# Editing a nanobody against a Hirschia response regulator receiver protein

The target, a response regulator receiver protein from Hirschia: MIEKFEAPKRDPKNQQLLIYSENIELVRMQRDMLKPYGVRNIVSATSPDEMMEQSAVHSMGTILVNGSSRVDPRKIISALRNEEKVRDPFAQVFFVTGSSSAQLINMIVRSGYDGILCLPFSRARLWKTIERMSETQRQFVRVGDYFGPDRRTAPAATPPKTEERRKEELLKKMGQQSQKAG

The starting binder, a nanobody (VHH): QVQLVESGGGLVQAGGSLRLSCAASGRTSSIKTMGWFRQAPGKEREFVAAIVVSVGATYYADSVKGRFTISRDNAKNTVYLQMNSLKPEDTAVYYCAAMPSLRGLQLPERYDYWGQGTQVTVSS

Predicted structure:
């Protein structure tokens, strides 16, 4: 049985936002990038346990997950989509990475993240990405053990051409536009 | 332990609108989902809509999507079903239901608590 949800829209400035990174300088940078846009409710975490503790206490509207070689991003999103562990399993979750291989992008898309942000990006691009997603009606599905954005119409219906084109197709599927240029 | 009371049913002409309310009382802190089901004479109880009350995520049966809107007021522990563009086939007893899970939203057997029902009749 497939359950389909209309995930709630968010107020981009007033929602609770969490920045997760093992690198505190990335947390500071991303907090500073959002400051000019009036985002008032930002918490941070430097470990998966801290991220989960914060997500159990606060109803997160948006979560920025900075990639790390130490932690499997599939395990992170599985925990963030678990209604027994977090207050809001419908948070818009963005994976932030300096790596943009098609293999990574495809894995992120299919594991339940709402989007991917490829470094480097401007503060305007970061904000616009959050703002647009917050105001979009997101469709979530529960299929077997998967709970998250509806990805059943993934790019597999279009034959891949080149690595660059495959990356572009995957980013379009997640709603990410032109981030590769940075 | 949880009591559900529906209101707002009645008679309306096709194309009209009604708003149903479901007030929850008792030990409501464990409730994650509230939903609406309907049952026409001689038919099985049919899923209409559900809402995850803590966050506001919604799910609709295909037959009502675009016409019905489920919403919540957590301060009052009340869920609403706004029914627009009503059709004679929407005629049924509408039941409010609640459960401590967000799995199986369209399955009546998953819901622990039920209201007594409110009649909605749509005349042509």
């Amino acid at each position: 049985m497939i359950e389909k949800f209309e995930a709630p829209k968010r107020d981009p400035k007033n929602q609770q936002l969490l920045i997760y990174s093992e690198n505190i300088e990335l947390v500071r940078m991303q907090r500073d990038m959002l400051k000019p846009y009036g985002v008032r409710n930002i918490v941070s975490a430097t470990s998966p346990d801290e991220m989960m503790e914060q997500s159990a206490v606060h109803s997160m509207g948006t979560i920025l997950v900075n990639g790390s070689s130490r932690v499997d991003p599939r395990k992170i999103i599985s925990a963030l989509r678990n209604e027994e562990k977090v207050r809001d399993p419908f948070a818009q979750v963005f994976f932030v990475t300096g790596s943009s291989s098609a293999q990574l992008i495809n894995m992120i898309v299919r594991s339940g993240y709402d989007g991917i942000l490829c470094l480097p990006f401007s503060r305007a691009r970061l904000w616009k990405t959050i703002e647009r997603m917050s105001e979009t009606q997101r469709q979530f599905v529960r299929v077997g053990d998967y709970f998250g954005p509806d990805r059943r119409t993934a790019p597999a219906a279009t034959p891949p051409k080149t690595e660059e084109r495959r990356k572009e197709e995957l980013l379009k599927k997640m709603g990410q536009q032109s981030q590769k240029a940075g | 332990q949880v009591q559900l009371v529906e209101s707002g049913g009645g008679l309306v002409q096709a194309g009209g609108s009604l708003r149903l309310s479901c007030a929850a009382s008792g030990r409501t802190s464990s409730i994650k989902t509230m939903g609406w089901f309907r049952q026409a004479p001689g038919k099985e109880r049919e899923f209409v809509a559900a809402i995850v009350v803590s966050v506001g995520a919604t799910y609709y049966a295909d037959s009502v999507k675009g016409r019905f809107t489920i919403s919540r007021d957590n301060a009052k522990n009340t869920v609403y079903l706004q029914m627009n563009s009503l059709k004679p086939e929407d005629t049924a007893v509408y039941y409010c239901a609640a459960m401590p899970s967000l799995r199986g939203l369209q399955l009546p057997e998953r819901y622990d608590y039920w209201g007594q029902g409110t009649q909605v009749t749509v005349s042509s």

The site combines the target's N-terminal stretch, Met1 to Pro8, with Glu83, the loop from Arg87 to Phe90, and Arg142. The nanobody meets it mainly through its CDR2 and CDR3 loops. Residues are numbered sequentially along each chain, without an antibody numbering scheme.

All structures and binding outcomes here are computed, and none has been measured. Each step edits the current lead, the best design so far, and is compared with it.

## Step 1: L102Q/R103D

What happens when two CDR3 neighbours become glutamine and aspartate?

Prediction: The variant binds far worse, so the starting design remains the lead. The binder's Leu102 rests against the target's Glu83, and its Arg103 lies against the target's Arg142. Reversing the charge at 103 might seem a way to relieve repulsion, yet no reliable complex emerges. Either edit, or both, could be responsible.

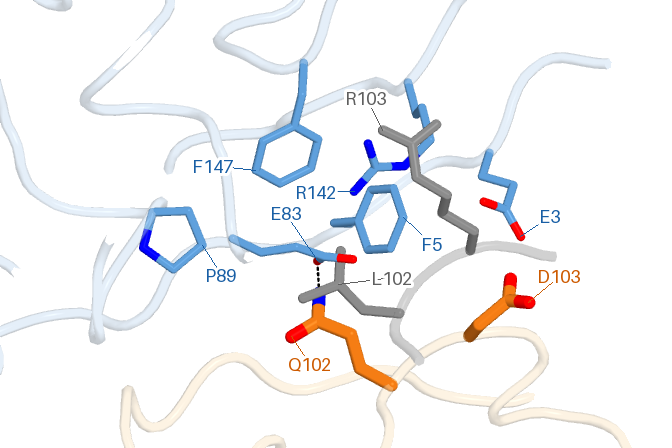
L102Q/R103D, with old side chains in gray, new ones in orange and target residues, including Glu83 and Arg142, in blue. In every panel, a dashed line is a polar contact in that particular model; a bond that most other predictions lack is treated as absent in the text.

## Step 2: Q106I

How does isoleucine fare in place of CDR3's Gln106?

Prediction: Binding weakens, and the edit is dropped. Both side chains lie against the target's Met1, so the contacts do not explain the loss. A hydrophobic replacement is not automatically favored just because its neighbour is methionine.

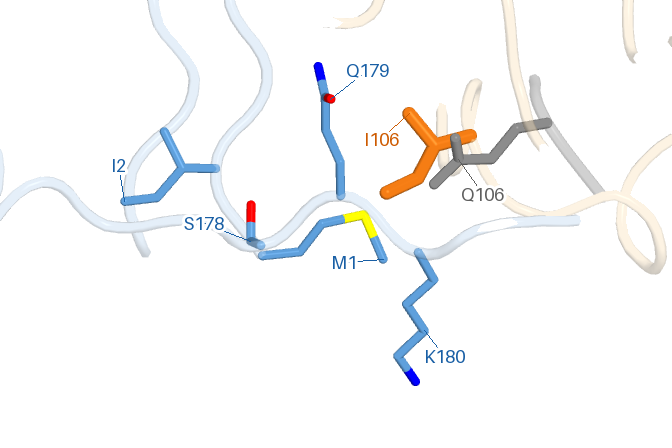
Q106I with the target's Met1 and Ile2.

## Step 3: S101Y

What does an aromatic ring do at position 101 of CDR3?

Prediction: Binding is essentially unchanged, and the lead keeps serine. Ser101 only grazes the target's Glu83, and tyrosine finds no lasting partner. The binder's Leu102 gains a backbone hydrogen bond to the target's Arg142, without evident benefit.

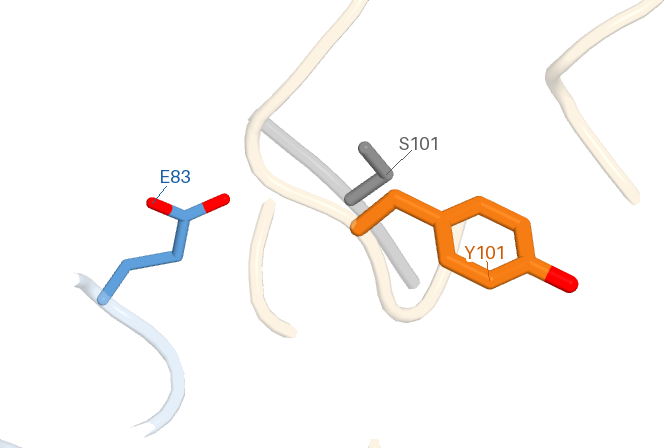
S101Y with the target's Glu83.

## Step 4: R103Y

What follows when CDR3's Arg103 alone becomes tyrosine?

Prediction: Affinity falls sharply, and arginine stays. The contact with the target's Arg142 gives way to an uncertain binding mode. Arginine therefore seems to supply something that outweighs the nearby like charge, perhaps its reach or its attraction to the target's acidic Glu83 and Glu3.

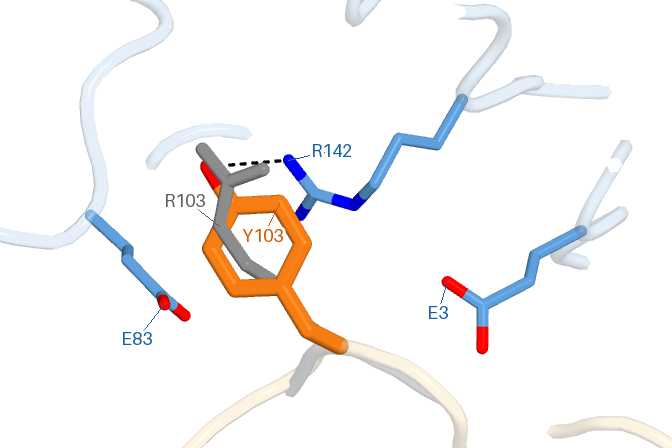
R103Y with the target's Glu3, Glu83 and Arg142.

## Step 5: G56V

What is the effect of giving CDR2's Gly56 a valine side chain?

Prediction: Computed binding goes down steeply, and the edit is discarded. Glycine merely brushes the target's Pro8, yet with valine the nanobody has no well-defined placement. Glycine allows backbone angles that branched residues resist, so the cause may lie in the shape of the loop.

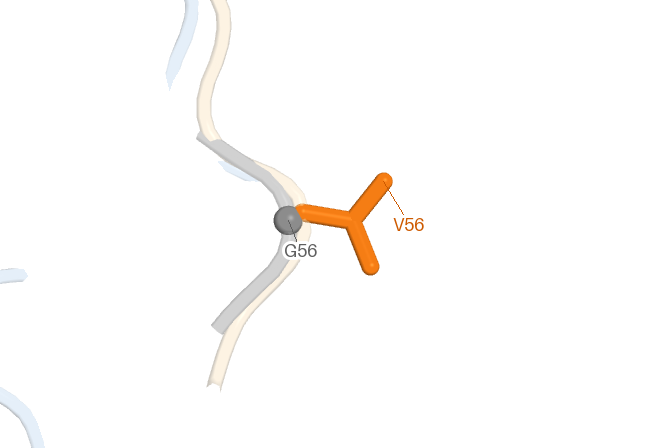
Close-up of G56V, with no target residue near enough to be drawn.

## Step 6: T58V/P108A

How does the design respond to valine at 58 in CDR2 together with alanine at 108 in CDR3?

Prediction: The pair strengthens binding, and both edits enter the lead. The binder's Thr58 forms a backbone-to-backbone hydrogen bond with the target's Glu6. Valine, similar in shape but with a methyl replacing the hydroxyl, keeps that bond and adds packing against Glu6. Neither proline nor alanine at 108 holds a target contact. The new packing is a plausible cause, but a change in CDR3 flexibility could also contribute.

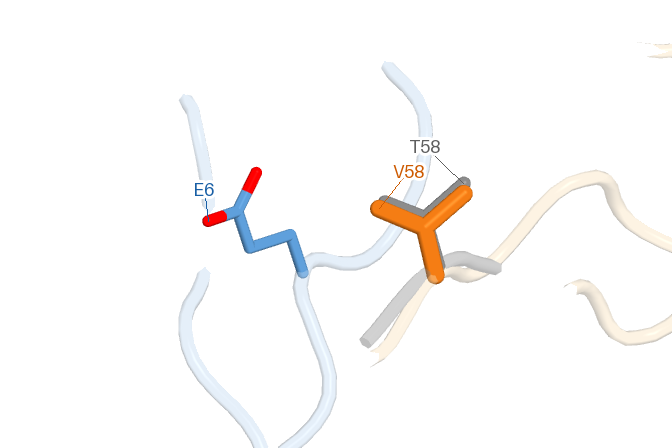
T58V with the target's Glu6.

## Step 7: Y59L

What happens when leucine replaces Tyr59 in CDR2?

Prediction: The variant binds better and becomes the current lead. Like tyrosine, leucine sits against the target's Glu3 and Lys4, whose side chains offer nonpolar stems beneath their charges. Elsewhere, the binder's Gln106 gains a hydrogen bond to the backbone of the target's Ile2. The smaller residue may let this stretch settle more comfortably against the nanobody.

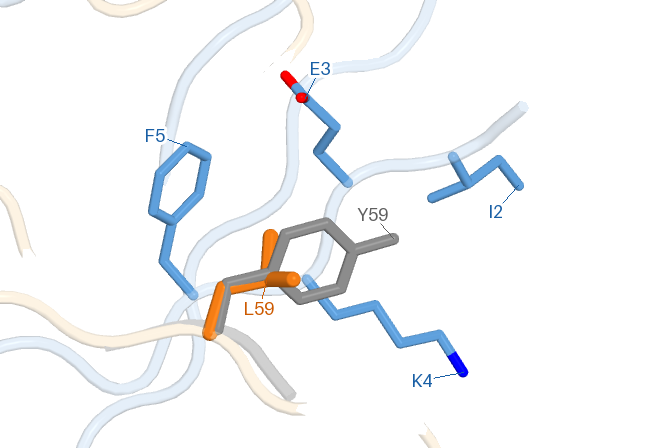
Y59L with the target's Ile2, Glu3, Lys4 and Phe5.

## Step 8: V55H/L59Y

What comes of histidine at 55 in CDR2, combined with a return to tyrosine at 59?

Prediction: Binding is much weaker, and neither edit is kept. The binder's Val55 normally nestles against the target's Asp88 and Phe90, and Leu59 against Glu3 and Lys4, but this variant has no dependable docking arrangement. Tyr59 was compatible with docking in the step 6 design, which differs from this one only at 55. That points to histidine, perhaps too bulky or too polar for valine's place.

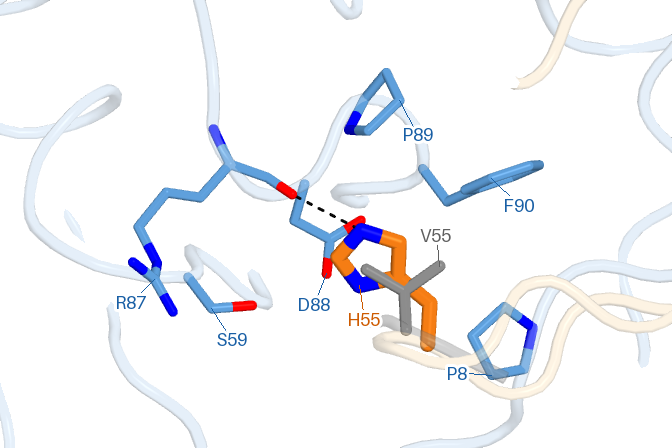
V55H with the target's Arg87, Asp88, Pro89 and Phe90.

## Step 9: A57D

How does aspartate fare at position 57 of CDR2?

Prediction: It greatly reduces affinity, so the lead is unchanged. The binder's Ala57 sets its methyl group against the target's Phe90, whereas the aspartate variant cannot be placed with confidence. Pressing a larger, charged group against an aromatic ring probably costs both space and hydration.

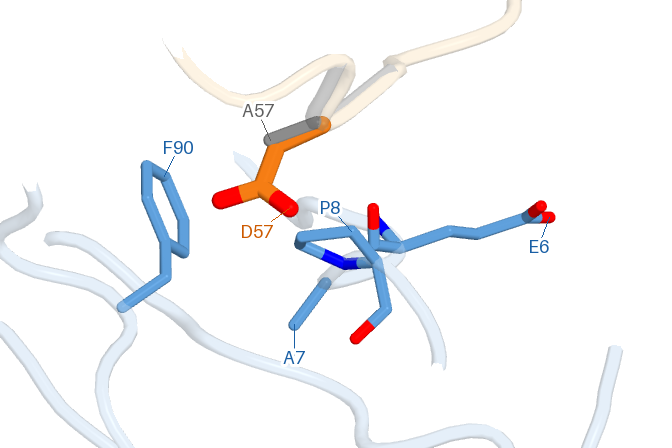
A57D, laid onto the earlier design's pose, with the target's Glu6, Ala7, Pro8 and Phe90.

## Step 10: A57L/R103I

What happens with leucine at 57 in CDR2 and isoleucine at 103 in CDR3?

Prediction: The design binds far worse and is set aside. In the current lead, Ala57 touches the target's Phe90, while Arg103 now forms a salt bridge with the target's Glu83 as well as lying against Arg142. The variant yields no convincing complex. Isoleucine cannot make that bridge and leucine may crowd Phe90, but their effects cannot be separated.

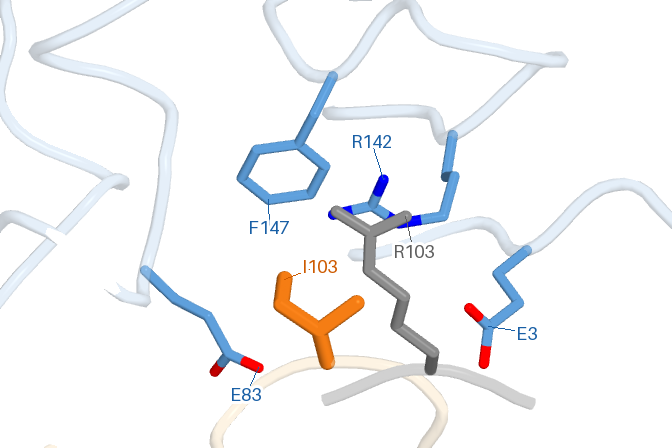
R103I with the target's Glu3, Glu83, Arg142 and Phe147.

## Step 11: K32R/L102S

What do arginine at 32 in CDR1 and serine at 102 in CDR3 do together?

Prediction: Computed binding goes down, and both edits are dropped. Lys32 scarcely reaches the target's Glu83, whereas arginine lies against it, forms a salt bridge and hydrogen-bonds to its backbone. Ser102 trades leucine's packing on Glu83 for hydrogen bonds. Meanwhile, the binder's Arg103 loses its bridge to Glu83, and Gln106 its bond to the target's Ile2. The new partners may be competing with Arg103 for the same glutamate.

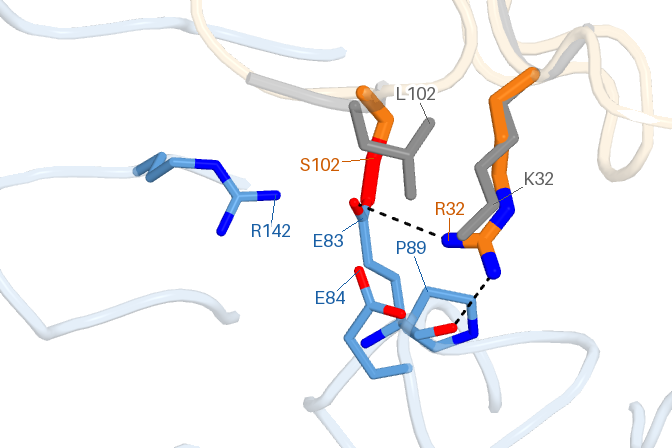
K32R/L102S with the target's Glu83, Glu84, Pro89 and Arg142.

## Step 12: L102H

What if CDR3's Leu102 alone becomes histidine?

Prediction: Binding is weaker, so leucine stays. Histidine keeps the packing on the target's Glu83, reaches Pro89, and hydrogen-bonds to Glu83 and Arg142. However, the binder's Arg103 again loses its salt bridge. Leucine may suit this spot because it leans on Glu83 while leaving the carboxylate free for arginine.

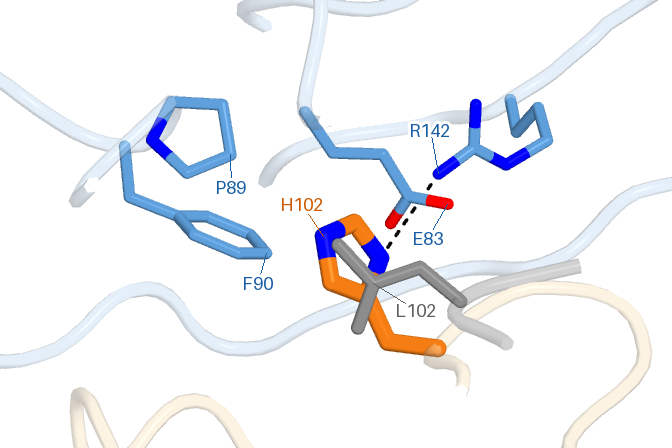
L102H with the target's Glu83, Pro89, Phe90 and Arg142.

## Step 13: A57E

How does glutamate, longer than aspartate, behave at position 57 of CDR2?

Prediction: Affinity drops heavily, and alanine is retained. Where the binder's Ala57 fits against the target's Phe90, glutamate leaves the complex poorly defined. Every replacement tried here is larger than alanine, which suggests limited room, although charge may add to the cost for the two acids.

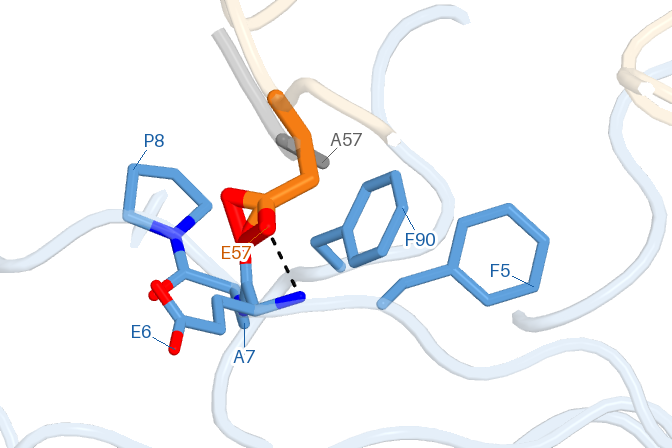
A57E with the target's Phe5, Glu6, Ala7, Pro8 and Phe90.

## Step 14: V52I

What does one extra carbon do at position 52 of CDR2?

Prediction: Binding stays about level, and the lead keeps valine. Val52 makes only glancing contact with the target's Phe5, while isoleucine packs against both Phe5 and Phe90. The chemistry suits these aromatic rings, but the added contact brings no clear advantage.

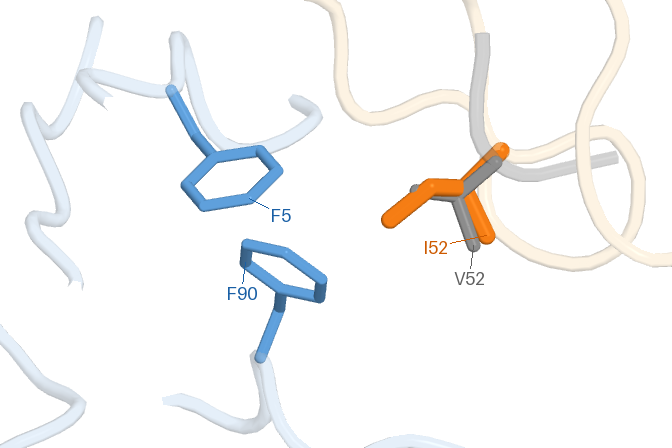
V52I with the target's Phe5 and Phe90.

## Step 15: V55G/G104N

What results from glycine at 55 in CDR2 and asparagine at 104 in CDR3?

Prediction: The pair weakens binding and is not carried forward. Without valine's side chain, position 55 loses its packing on the target's Asp88 and Phe90 and only skims Pro8 and Asp88. Asn104 preserves glycine's backbone hydrogen bond to the target's Glu3.

Elsewhere, the binder's Ser54 gains a bond to the target's Arg87 backbone and Leu59 reaches Phe5, while Gln106 lets go of Ile2. The lost valine packing is a likely cause, though this step does not isolate it.

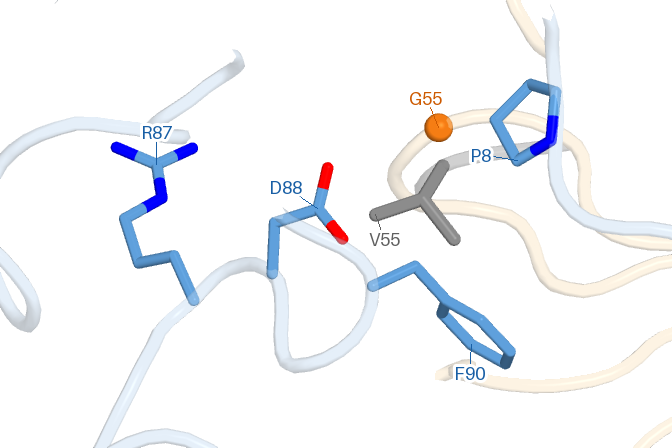
V55G with the target's Pro8, Arg87, Asp88 and Phe90.

## Step 16: G104R

What happens when CDR3's Gly104 becomes arginine?

Prediction: Affinity is little changed, and the lead stands. The backbone hydrogen bond to the target's Glu3 persists, but arginine forms no salt bridge with it. The binder's Gln106 loses its bond to the target's Ile2 at no apparent cost. Position 104 seems to work through its backbone, which strengthens the suspicion that V55G drives the loss in step 15.

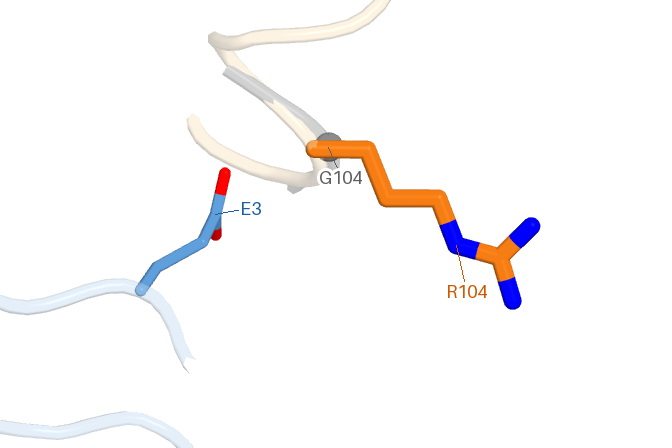
G104R with the target's Glu3.

## Step 17: V55F

How does phenylalanine fare in place of CDR2's Val55?

Prediction: The variant binds much worse, so valine remains. Its fit against the target's Asp88 and Phe90 is replaced by no trustworthy arrangement. Since a nonpolar ring fares as poorly as histidine, excess size is the simplest explanation. The glycine variant hints that too little side chain is also costly.

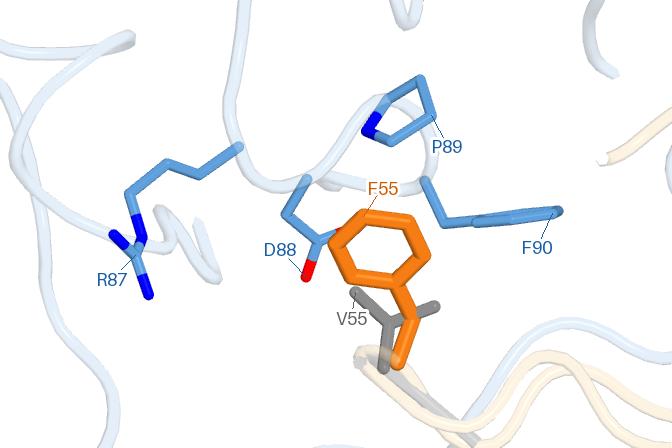
V55F with the target's Arg87, Asp88, Pro89 and Phe90.

## Step 18: S54E

What does glutamate do at position 54 of CDR2?

Prediction: It enhances affinity, and the edit joins the lead. Ser54 makes only slight contact with the target's Arg87, while the longer, negatively charged glutamate forms a salt bridge with it. The bond from the binder's Gln106 to the target's Ile2 disappears, again appearing dispensable. Unlike the acids at 57, this one finds a complementary charge, which probably explains the gain.

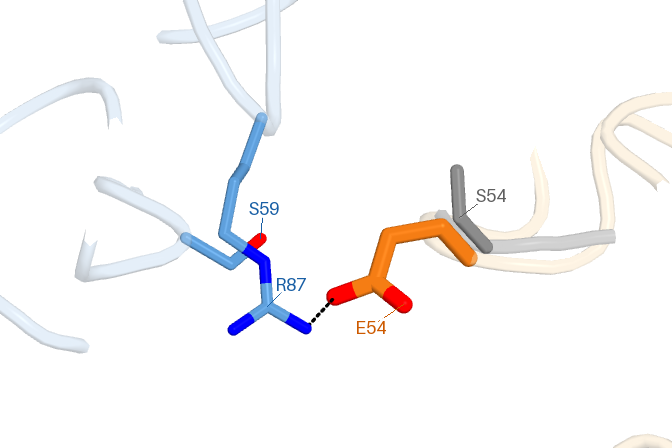
S54E with the target's Ser59 and Arg87.

## The resulting design

The best design overall carries S54E/T58V/Y59L/P108A: QVQLVESGGGLVQAGGSLRLSCAASGRTSSIKTMGWFRQAPGKEREFVAAIVVEVGAVLYADSVKGRFTISRDNAKNTVYLQMNSLKPEDTAVYYCAAMPSLRGLQLAERYDYWGQGTQVTVSS

It is predicted to bind far better than the starting nanobody, and its interface is modelled with confidence.

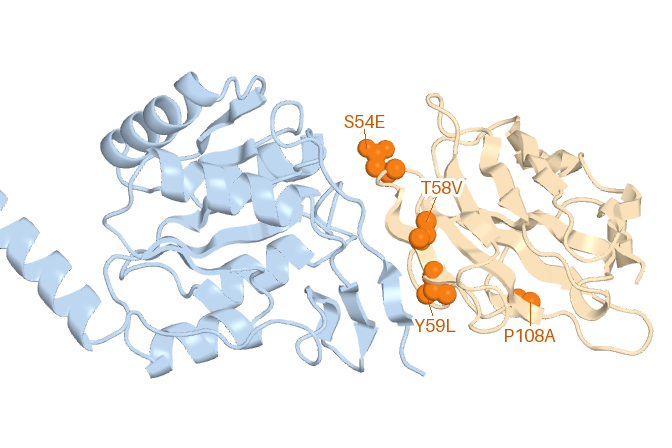
The whole final complex, with the target in pale blue, the binder in pale orange and side chains that differ from the start as orange spheres.

## What this target wants from a binder

Around the target's Phe90, the predictions favor compact nonpolar side chains: valine at binder position 55, alanine at 57, and valine or isoleucine at 52. They also favor glycine at 56, probably for loop shape, and glutamate at 54 to pair with the target's Arg87.

Along the target's N-terminal stretch, backbone hydrogen bonds link binder position 58 to Glu6, and positions 104 and 105 to Glu3. The preferred packing puts the binder's Val58 and Tyr60 on Glu6, Leu59 on Glu3 and Lys4, Leu105 on Phe5, and Gln106 on Met1. Val58 was tested only together with Ala108, and Tyr60 and Leu105 were never varied.

At the target's Glu83, the predictions favor the binder's Leu102 for packing and Arg103 for a salt bridge, despite the nearby Arg142. They argue against replacing Arg103, adding polar rivals for Glu83, or placing rings at 55, acids at 57, valine at 56 or isoleucine at 106. Extra contacts alone do not reliably improve predicted binding, especially when they displace an existing charge pair.